A glutamate followed by two leucines marks a loop of the target, a putative polyferredoxin from the TACK group, setting a negative charge directly beside a hydrophobic patch. A 66-residue minibinder is modelled against this site. All structures and binding effects described here are computed, and none is measured.

Target sequence: MSDVEGTPGLESGVVTLAVLREAGRLPPPDVLEKAVALPIIDCLEDIPCTPCRDVCPTGAITMKTMINRPELNWDACTGCTLCAQACPGLAISLVNYNFGRKSLKRPGYEDYSLVMIPYELLPIPKKGDRVNVLDRAGKLLGEAEVFSVTRSAKFGTVLVNVLVPQSIAFEVKHVEVKAQ

Starting binder sequence: QERYWRRLFRVRRRLRLVYRLGMPLEEFRRRFPDVELDIRPDPDDPNVVRILVRFDGRSQELHIHR

Co-folded model of the target and the binder:
């Protein structure tokens, strides 16, 4: 099955926040008050691919047919991260927007988010490392602390979870490990 | 820098489609003819493939779980 690229951002290799917002892929403000990581699904392709729907334990991710794009019911999402683990194209990251205020509770980090990024480059960073964070185009956004690294037992997918200011939480898509 | 990362992200995504969805590797080679691959099984995990990817004078190793 060949890839179908039906949006302007996909030809450049970059899906923009404007495109994602227009496609309903960014959580609305009232959803951000949930104390869970919410998936940001960059996939805008109509291809026969269902793993994100199939793995979702609450049915929050739906597709009308197996060739339709995934749709997300934000209210049903529990933040379990399984969709990011299962996505064959690594198109799903998660943002826990109010993590600093609601979960981390570290002085000076109240306006920080946790961004959970699927990562399969080598070397794999460790908790406590400082890494570069990049946007969808590969532009450097800054440095960030690796809060945790988790590996999916079922899918093998590694998630590198970084603490970033809320102001860039939805822009962060990639991690670059710095050479020592 | 941005150009290299954009291309690396597309290459990575397509390779995952090959190994996770069964897309033919020949389609990858046709789309990215200048990208060299050195594909090896992971020595510690039979469900993982390691792929050394080379283009634009740079290399990057990937770790793809099947």
């Amino acid at each position: 099955m060949s890839d179908v690229e039906g949006t302007p951002g996909l030809e450049s290799g970059v899906v923009t926040l404007a495109v994602l917002r227009e496609a309903g892929r960014l959580p609305p403000p009232d959803v951000l008050e949930k104390a869970v990581a919410l998936p940001i699904i960059d996939c805008l392709e109509d291809i026969p691919c269902t793993p994100c729907r199939d793995v979702c334990p609450t049915g929050a991710i739906t597709m009308k047919t197996m060739i339709n794009r995934p749709e997300l019911n934000w209210d049903a999402c529990t933040g379990c991260t399984l969709c990011a683990q299962a996505c064959p194209g690594l198109a799903i990251s998660l943002v826990n927007y109010n993590f600093g205020r609601k979960s981390l509770k570290r002085p000076g980090y109240e306006d920080y988010s946790l961004v959970m990024i699927p990562y399969e480059l080598l070397p794999i960073p460790k908790k406590g490392d400082r890494v570069n964070v990049l946007d969808r185009a590969g532009k450097l956004l800054g440095e960030a602390e690796v809060f945790s690294v988790t590996r999916s037992a079922k899918f093998g997918t590694v998630l590198v979870n970084v603490l970033v200011p809320q102001s860039i939480a939805f822009e962060v898509k990639h991690v670059e490990v710095k050479a020592q | 820098q941005e150009r290299y990362w954009r291309r690396l992200f597309r290459v990575r995504r397509r390779l995952r489609l090959v190994y996770r969805l069964g897309m033919p590797l020949e389609e990858f080679r046709r789309r990215f003819p200048d990208v060299e691959l050195d594909i090896r099984p992971d020595p510690d995990d039979p469900n993982v493939v390691r792929i050394l990817v080379r283009f634009d004078g740079r290399s990057q190793e990937l770790h793809i779980h099947r």

In the starting design, the binder's strand 3 makes backbone hydrogen bonds with that loop, at target Glu120 and Leu122. Binder helix 1 lays Trp5 against target Leu121 and Leu134 and pairs Arg16 with target Glu120. Each variant is made from and compared with the parent, meaning the best design so far.

## Variant 1: p.Arg31Lys

The p.Arg31Lys change is predicted to be neutral for binding. Arg31, on binder helix 2, has no lasting contact with the target, and the lysine only grazes target Asp3. The positive charge is preserved at a peripheral position, which probably explains the lack of effect. The starting design remains the parent.

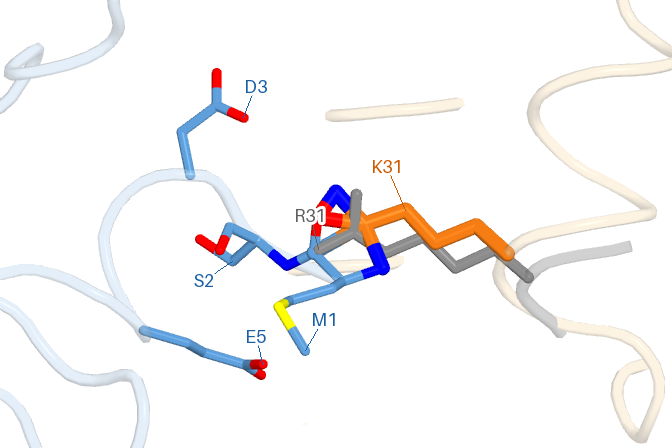
The p.Arg31Lys change, with the old side chain in gray, the new one in orange, and target Met1, Ser2, Asp3 and Glu5 in blue. Each close-up shows one of several predicted models, with close polar atoms joined by dashes; the text counts only contacts that most of the models share.

## Variant 2: p.Glu27Ile and p.Gln60Asn

Introduced together, p.Glu27Ile and p.Gln60Asn leave the predicted affinity about the same. Position 27, on binder helix 2, engages the target with neither side chain. On strand 3, Gln60 rests against target Leu121 and hydrogen-bonds to the Leu122 backbone, whereas the shorter asparagine only brushes Leu121. Binder Leu8 gains contact with that leucine and may compensate. Neither change is kept.

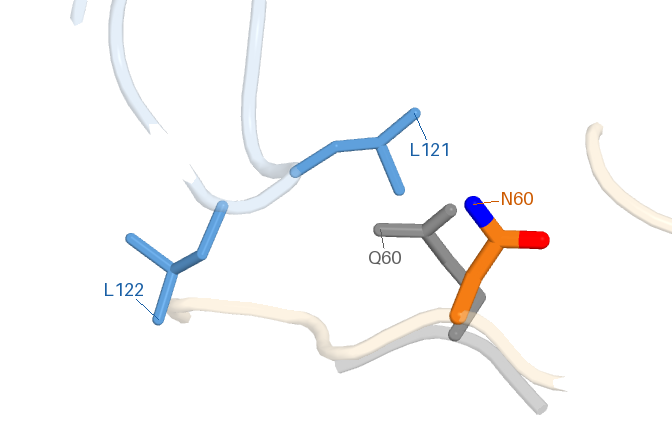
The p.Gln60Asn change beside target Leu121 and Leu122.

## Variant 3: p.Arg14Tyr

For p.Arg14Tyr, the computed verdict is destabilizing for binding. Arg14, on binder helix 1, has no consistent target partner, and the tyrosine variant cannot be placed reliably, so the contacts do not explain the loss. Removing a positive charge near acidic target residues is one possible cause. Arg14 stays.

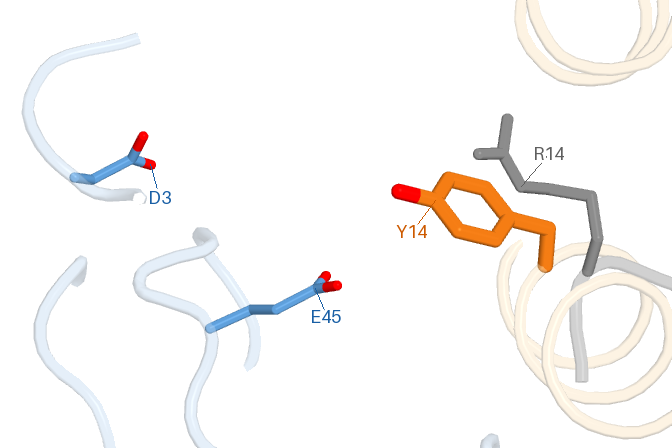
The p.Arg14Tyr change with target Asp3 and Glu45.

## Variant 4: p.Arg31Glu

Against the target, the p.Arg31Glu form is predicted to perform on a par with the parent. Neither side chain makes a persistent contact from helix 2. Since arginine, lysine and glutamate all fare alike, charge at binder position 31 appears to matter little. The parent is unchanged.

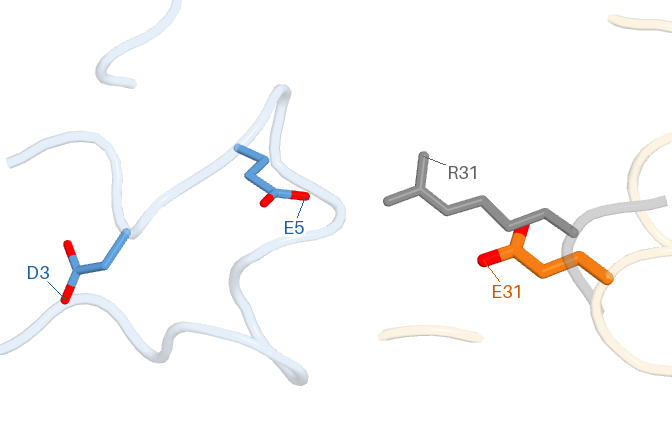
The p.Arg31Glu change with target Asp3 and Glu5.

## Variant 5: p.His65Glu

Judged against the parent, the p.His65Glu variant's modelled hold on the target is looser. His65, on binder strand 3, lies against target Phe155 and Gly156 and hydrogen-bonds to the Phe155 backbone. The variant has no dependable placement, but a carboxylate would plausibly be a poor substitute for a ring that can both pack and donate a hydrogen bond. The change is dropped.

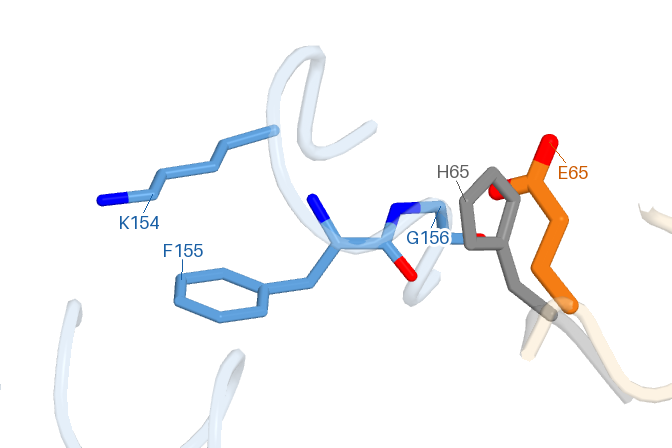
The p.His65Glu change beside target Lys154, Phe155 and Gly156.

## Variant 6: p.Trp5Glu and p.Phe9Asn

The p.Trp5Glu and p.Phe9Asn changes together are predicted to hurt binding severely. On binder helix 1, Trp5 covers target Leu121, Leu134, Gly138 and Glu176, while Phe9 meets target His174. With both rings gone, no trustworthy complex emerges. A glutamate facing leucines and another glutamate is a likely liability, although the pair does not isolate its effect. Both changes are discarded.

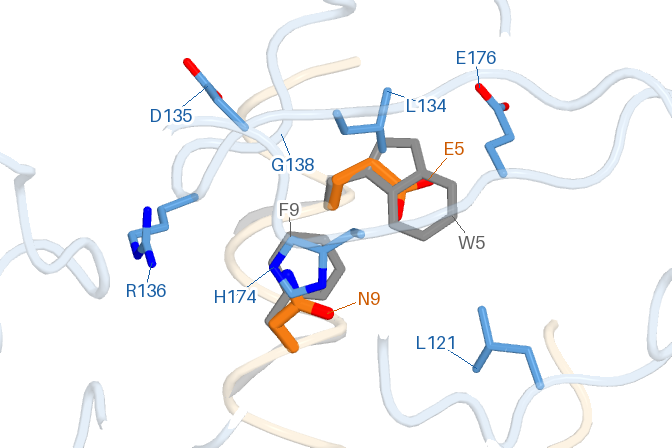
The p.Trp5Glu and p.Phe9Asn changes laid onto the parent's pose, with target Leu121, Leu134, Gly138, His174 and Glu176.

## Variant 7: p.Arg50Trp

Introduced into the binder, p.Arg50Trp compromises the predicted affinity. Arg50 reaches from strand 2 to lie against target Leu122, and the variant's binding geometry is uncertain. Arginine's flexible hydrocarbon stem can settle against a leucine, and a rigid indole may not fit the same space despite being more hydrophobic. Arg50 is retained.

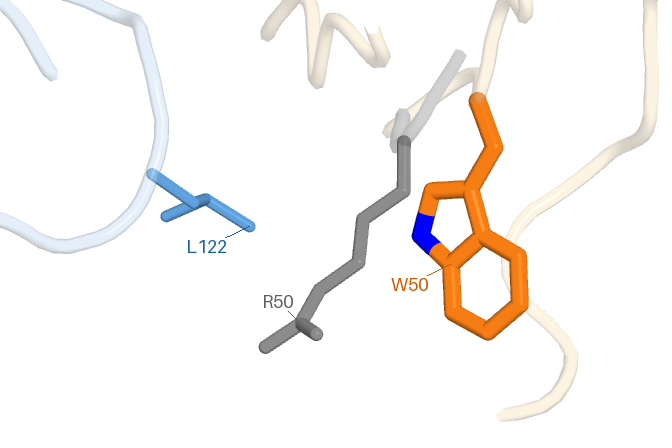
The p.Arg50Trp change beside target Leu122.

## Variant 8: p.Arg20Tyr and p.Glu61Phe

The combination of p.Arg20Tyr and p.Glu61Phe is computed to destabilize binding. In the parent, Arg20 on helix 1 touches target Pro88, and Glu61 on strand 3 leans on target Leu122 and pairs with its backbone. The variant cannot be positioned with confidence, leaving it unclear which aromatic replacement is responsible. Neither is carried forward.

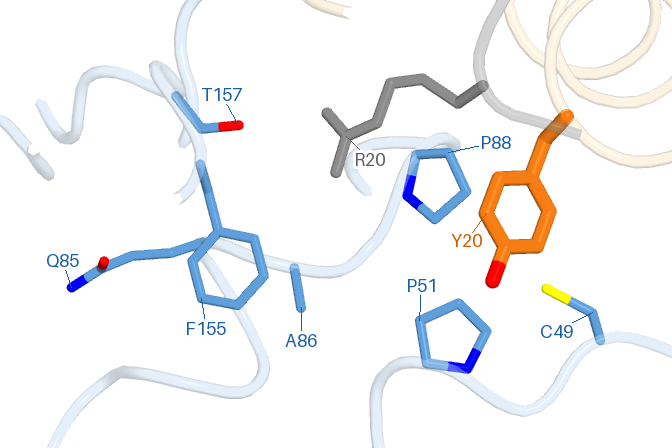
The p.Arg20Tyr change with nearby target residues, including Pro51, Ala86, Pro88 and Phe155.

## Variant 9: p.Arg16Phe and p.Arg20Trp

The form carrying p.Arg16Phe and p.Arg20Trp is expected to bind worse than the parent. Binder Arg16 forms a salt bridge with target Glu120, hydrogen-bonds to the backbone of target Cys87 and Pro88, and lies along Pro88 and Leu90. Arg20, a turn further along helix 1, also meets Pro88. The new contacts are unresolved, but phenylalanine cannot supply Arg16's polar bonds, which probably contributes to the loss. Both arginines stay.

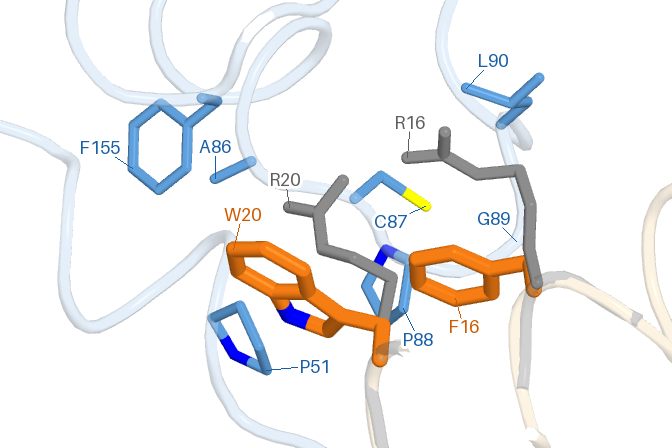
The p.Arg16Phe and p.Arg20Trp changes laid onto the parent's pose, with target Cys87, Pro88, Leu90 and Phe155.

## Variant 10: p.Glu27Leu and p.Ile64Val

With p.Glu27Leu and p.Ile64Val, the binder's predicted hold is looser than the parent's. Glu27 on helix 2 has no regular target contact, and Ile64 on strand 3 only skims target Glu120. The variant yields no reliable pose, and such sparse contacts do not account for the result. The parent stands.

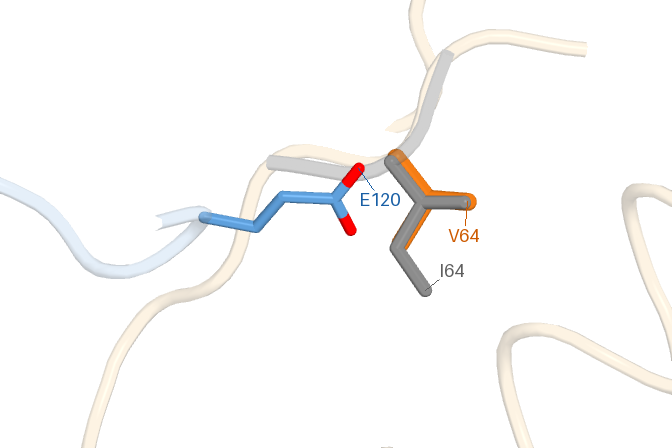
The p.Ile64Val change beside target Glu120.

## Variant 11: p.His63Phe

The p.His63Phe change is predicted to help binding. His63, on binder strand 3, pairs with the backbone of target Glu120 and rests on Leu122. Phenylalanine keeps that backbone bond and nestles among target Tyr119, Glu120, Leu121, Leu122, Ile124 and Val158. This largely hydrophobic pocket seems to suit a nonpolar ring better than an imidazole, which is costlier to remove from water. The variant becomes the parent.

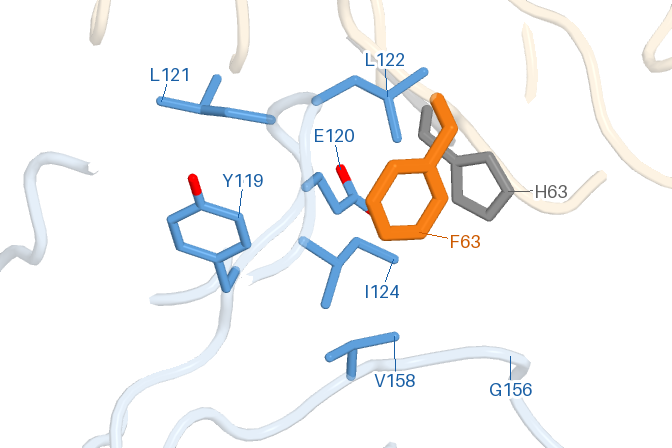
The p.His63Phe change among target Tyr119, Glu120, Leu121, Leu122, Ile124 and Val158.

## Variant 12: p.Phe9Leu

Introduced into the new parent, p.Phe9Leu gives a predicted affinity that is conserved. Leucine lies against target His174 as phenylalanine does, and binder Trp5, one turn earlier on helix 1, now reaches that histidine too. An aromatic ring therefore seems dispensable at position 9. The change is not adopted.

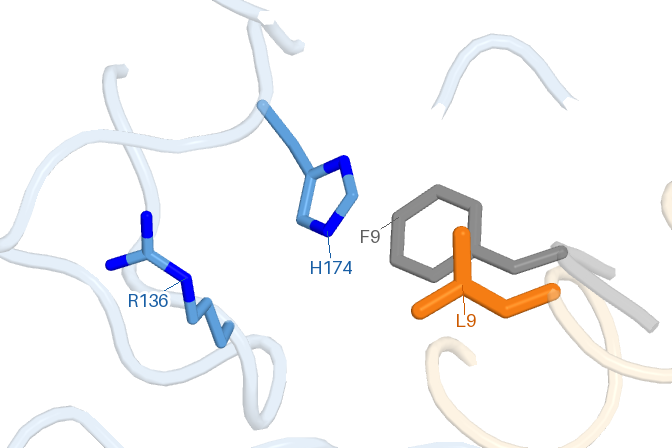
The p.Phe9Leu change beside target Arg136 and His174.

## Variant 13: p.Leu17Met and p.Leu21Tyr

For p.Leu17Met with p.Leu21Tyr, the computed verdict is stabilizing for binding. In the current parent, neither of these helix 1 leucines holds a steady target contact. Tyr21 now sits against target Pro88, Met17 brushes the same proline, and binder Arg14 gains a salt bridge to target Asp3. Aromatic rings often pack well on proline, but the gain cannot be assigned to either change alone. Both pass into the parent.

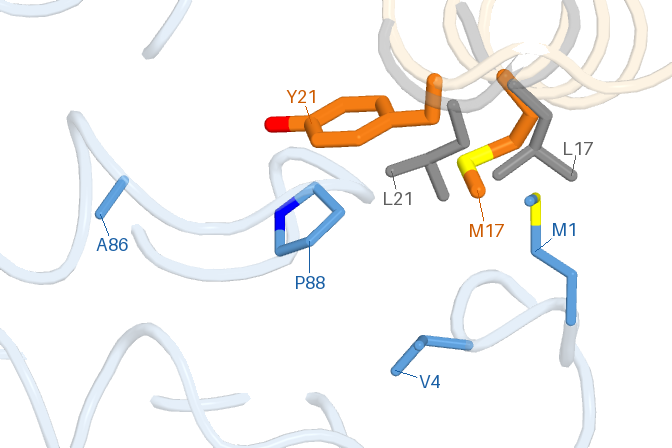
The p.Leu17Met and p.Leu21Tyr changes with target Met1, Val4, Ala86 and Pro88.

## Variant 14: p.Ile64Arg

Against the target, the p.Ile64Arg form is predicted to perform far worse than the parent. Binder Ile64 makes only glancing contact with target Glu120, and although arginine offers the opposite charge, no credible bound arrangement results. The contacts do not explain so large a loss. Isoleucine may support the binder's own fold at strand 3, which would also fit the poorer showing of the valine-containing variant 10. Ile64 is retained.

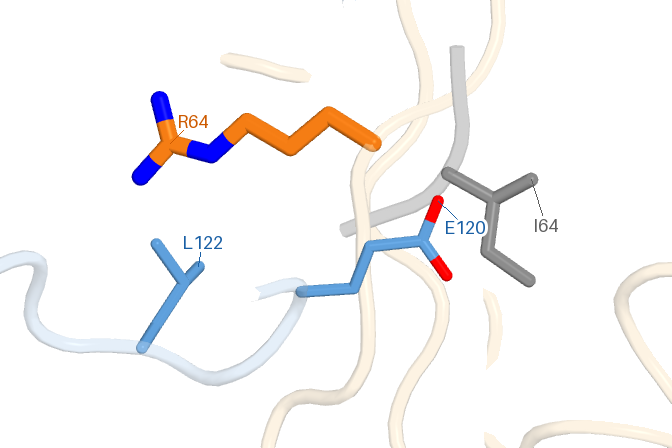
The p.Ile64Arg change laid onto the parent's pose, with target Glu120 and Leu122.

## Variant 15: p.Val48Ile and p.His65Pro

Judged against the parent, the variant with p.Val48Ile and p.His65Pro has a looser modelled hold. Position 48, on binder strand 2, just reaches target Arg151 with either side chain. His65 touches target Gly156, and proline keeps that contact while adding target Glu120. Proline restricts the backbone and lacks an amide hydrogen, so it may strain strand 3, though its effect is not isolated. Both changes are dropped.

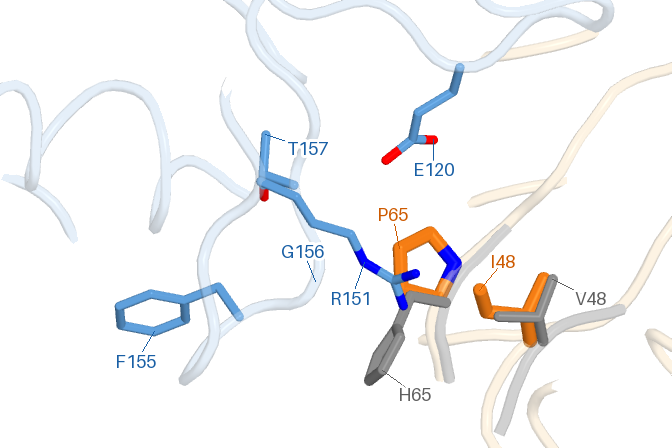
The p.Val48Ile and p.His65Pro changes with target Glu120, Arg151, Phe155 and Gly156.

## Variant 16: p.Gln60Leu

The p.Gln60Leu change is predicted to hurt binding greatly. On strand 3, leucine loses glutamine's hydrogen bond to the target Leu122 backbone and scarcely meets target Leu121, although binder Leu62 gains contact there. Salt bridges from binder Arg14 to target Asp3 and from binder Asp45 to target Arg151 also disappear. Asparagine gives up the same hydrogen bond without evident cost in variant 2, on an earlier parent, so lost polarity or a wider shift may matter more than that bond alone. Gln60 stays.

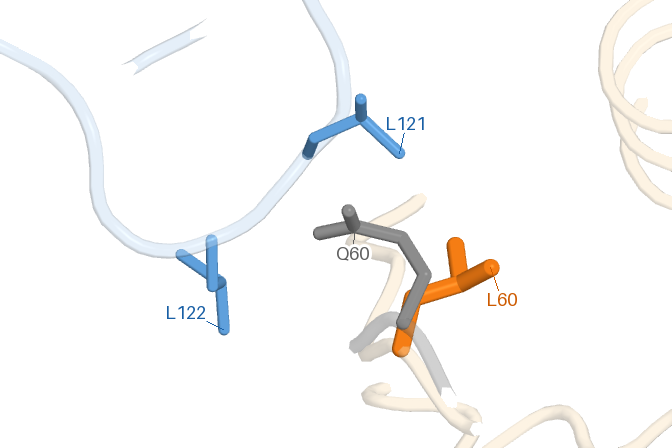
The p.Gln60Leu change beside target Leu121 and Leu122.

## Variant 17: p.Tyr21Phe

Introduced into the binder, p.Tyr21Phe sharply compromises the predicted affinity. The helix 1 ring still rests on target Pro88, but binder Arg14 and Asp45 lose their respective salt bridges to target Asp3 and Arg151. Only a hydroxyl is removed, and it has no identified bonding partner, so local contacts leave the drop unexplained. It may influence how the whole binder sits. Tyr21 is kept.

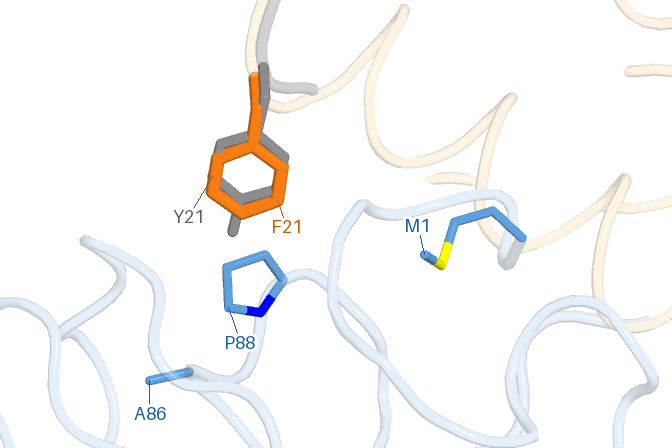
The p.Tyr21Phe change with target Met1, Ala86 and Pro88.

## Variant 18: p.Phe9Thr

The p.Phe9Thr change is computed to stabilize binding. Threonine on helix 1 only grazes target His174, where phenylalanine makes fuller contact, and binder Trp5 now packs against that histidine. Binder Arg16 loses its hydrogen bond to the target Cys87 backbone. Leucine at position 9 brings the same Trp5 contact without a gain, so threonine's smaller size or polarity may be what counts. The change is carried forward.

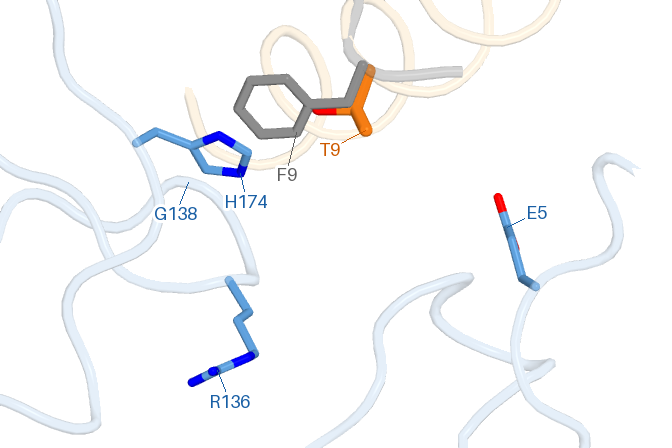
The p.Phe9Thr change with target Glu5, Arg136, Gly138 and His174.

## The resulting design

Variant 18 is the best design overall, combining p.Phe9Thr, p.Leu17Met, p.Leu21Tyr and p.His63Phe. It is predicted to bind far better than the starting design, and its interface is modelled with confidence.

Final binder sequence: QERYWRRLTRVRRRLRMVYRYGMPLEEFRRRFPDVELDIRPDPDDPNVVRILVRFDGRSQELFIHR

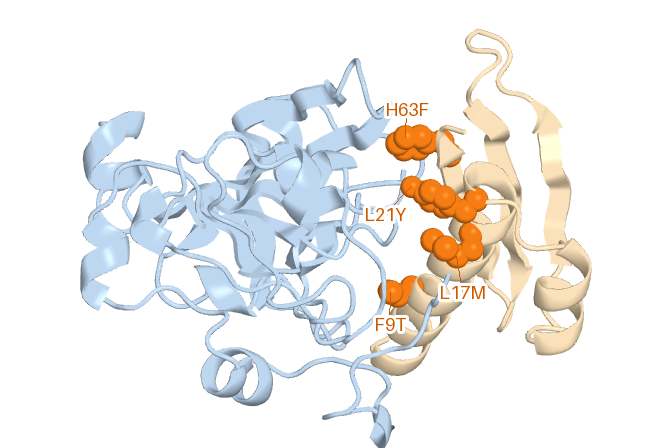
The whole final complex, with the target in pale blue, the binder in pale orange and the side chains that differ from the start as orange spheres.

## What the target wants

The predictions favor a binder whose strand 3 pairs, through positions 61 and 63, with the backbone of target Leu122 and Glu120, and whose Phe63 fills the adjoining hydrophobic pocket. Around these they favor a polar amide at position 60, histidine at 65 and arginine at 50.

On helix 1, the favored arrangement keeps Trp5 over target Leu121 and Leu134 and brings Arg12 and Arg16 to target Glu120. Tyr21, accompanied by Met17, covers target Pro88, and the small, polar threonine is preferred at binder position 9. Position 31, on helix 2, tolerates either charge.

The changes to avoid most, by prediction, are arginine at binder position 64, leucine at 60, phenylalanine at 21, and glutamate at 5 paired with asparagine at 9. Every variant that trades an arginine at 14, 16, 20 or 50 for an aromatic residue also has weaker predicted binding, so the predictions favor new rings only at particular sites, with those arginines left in place.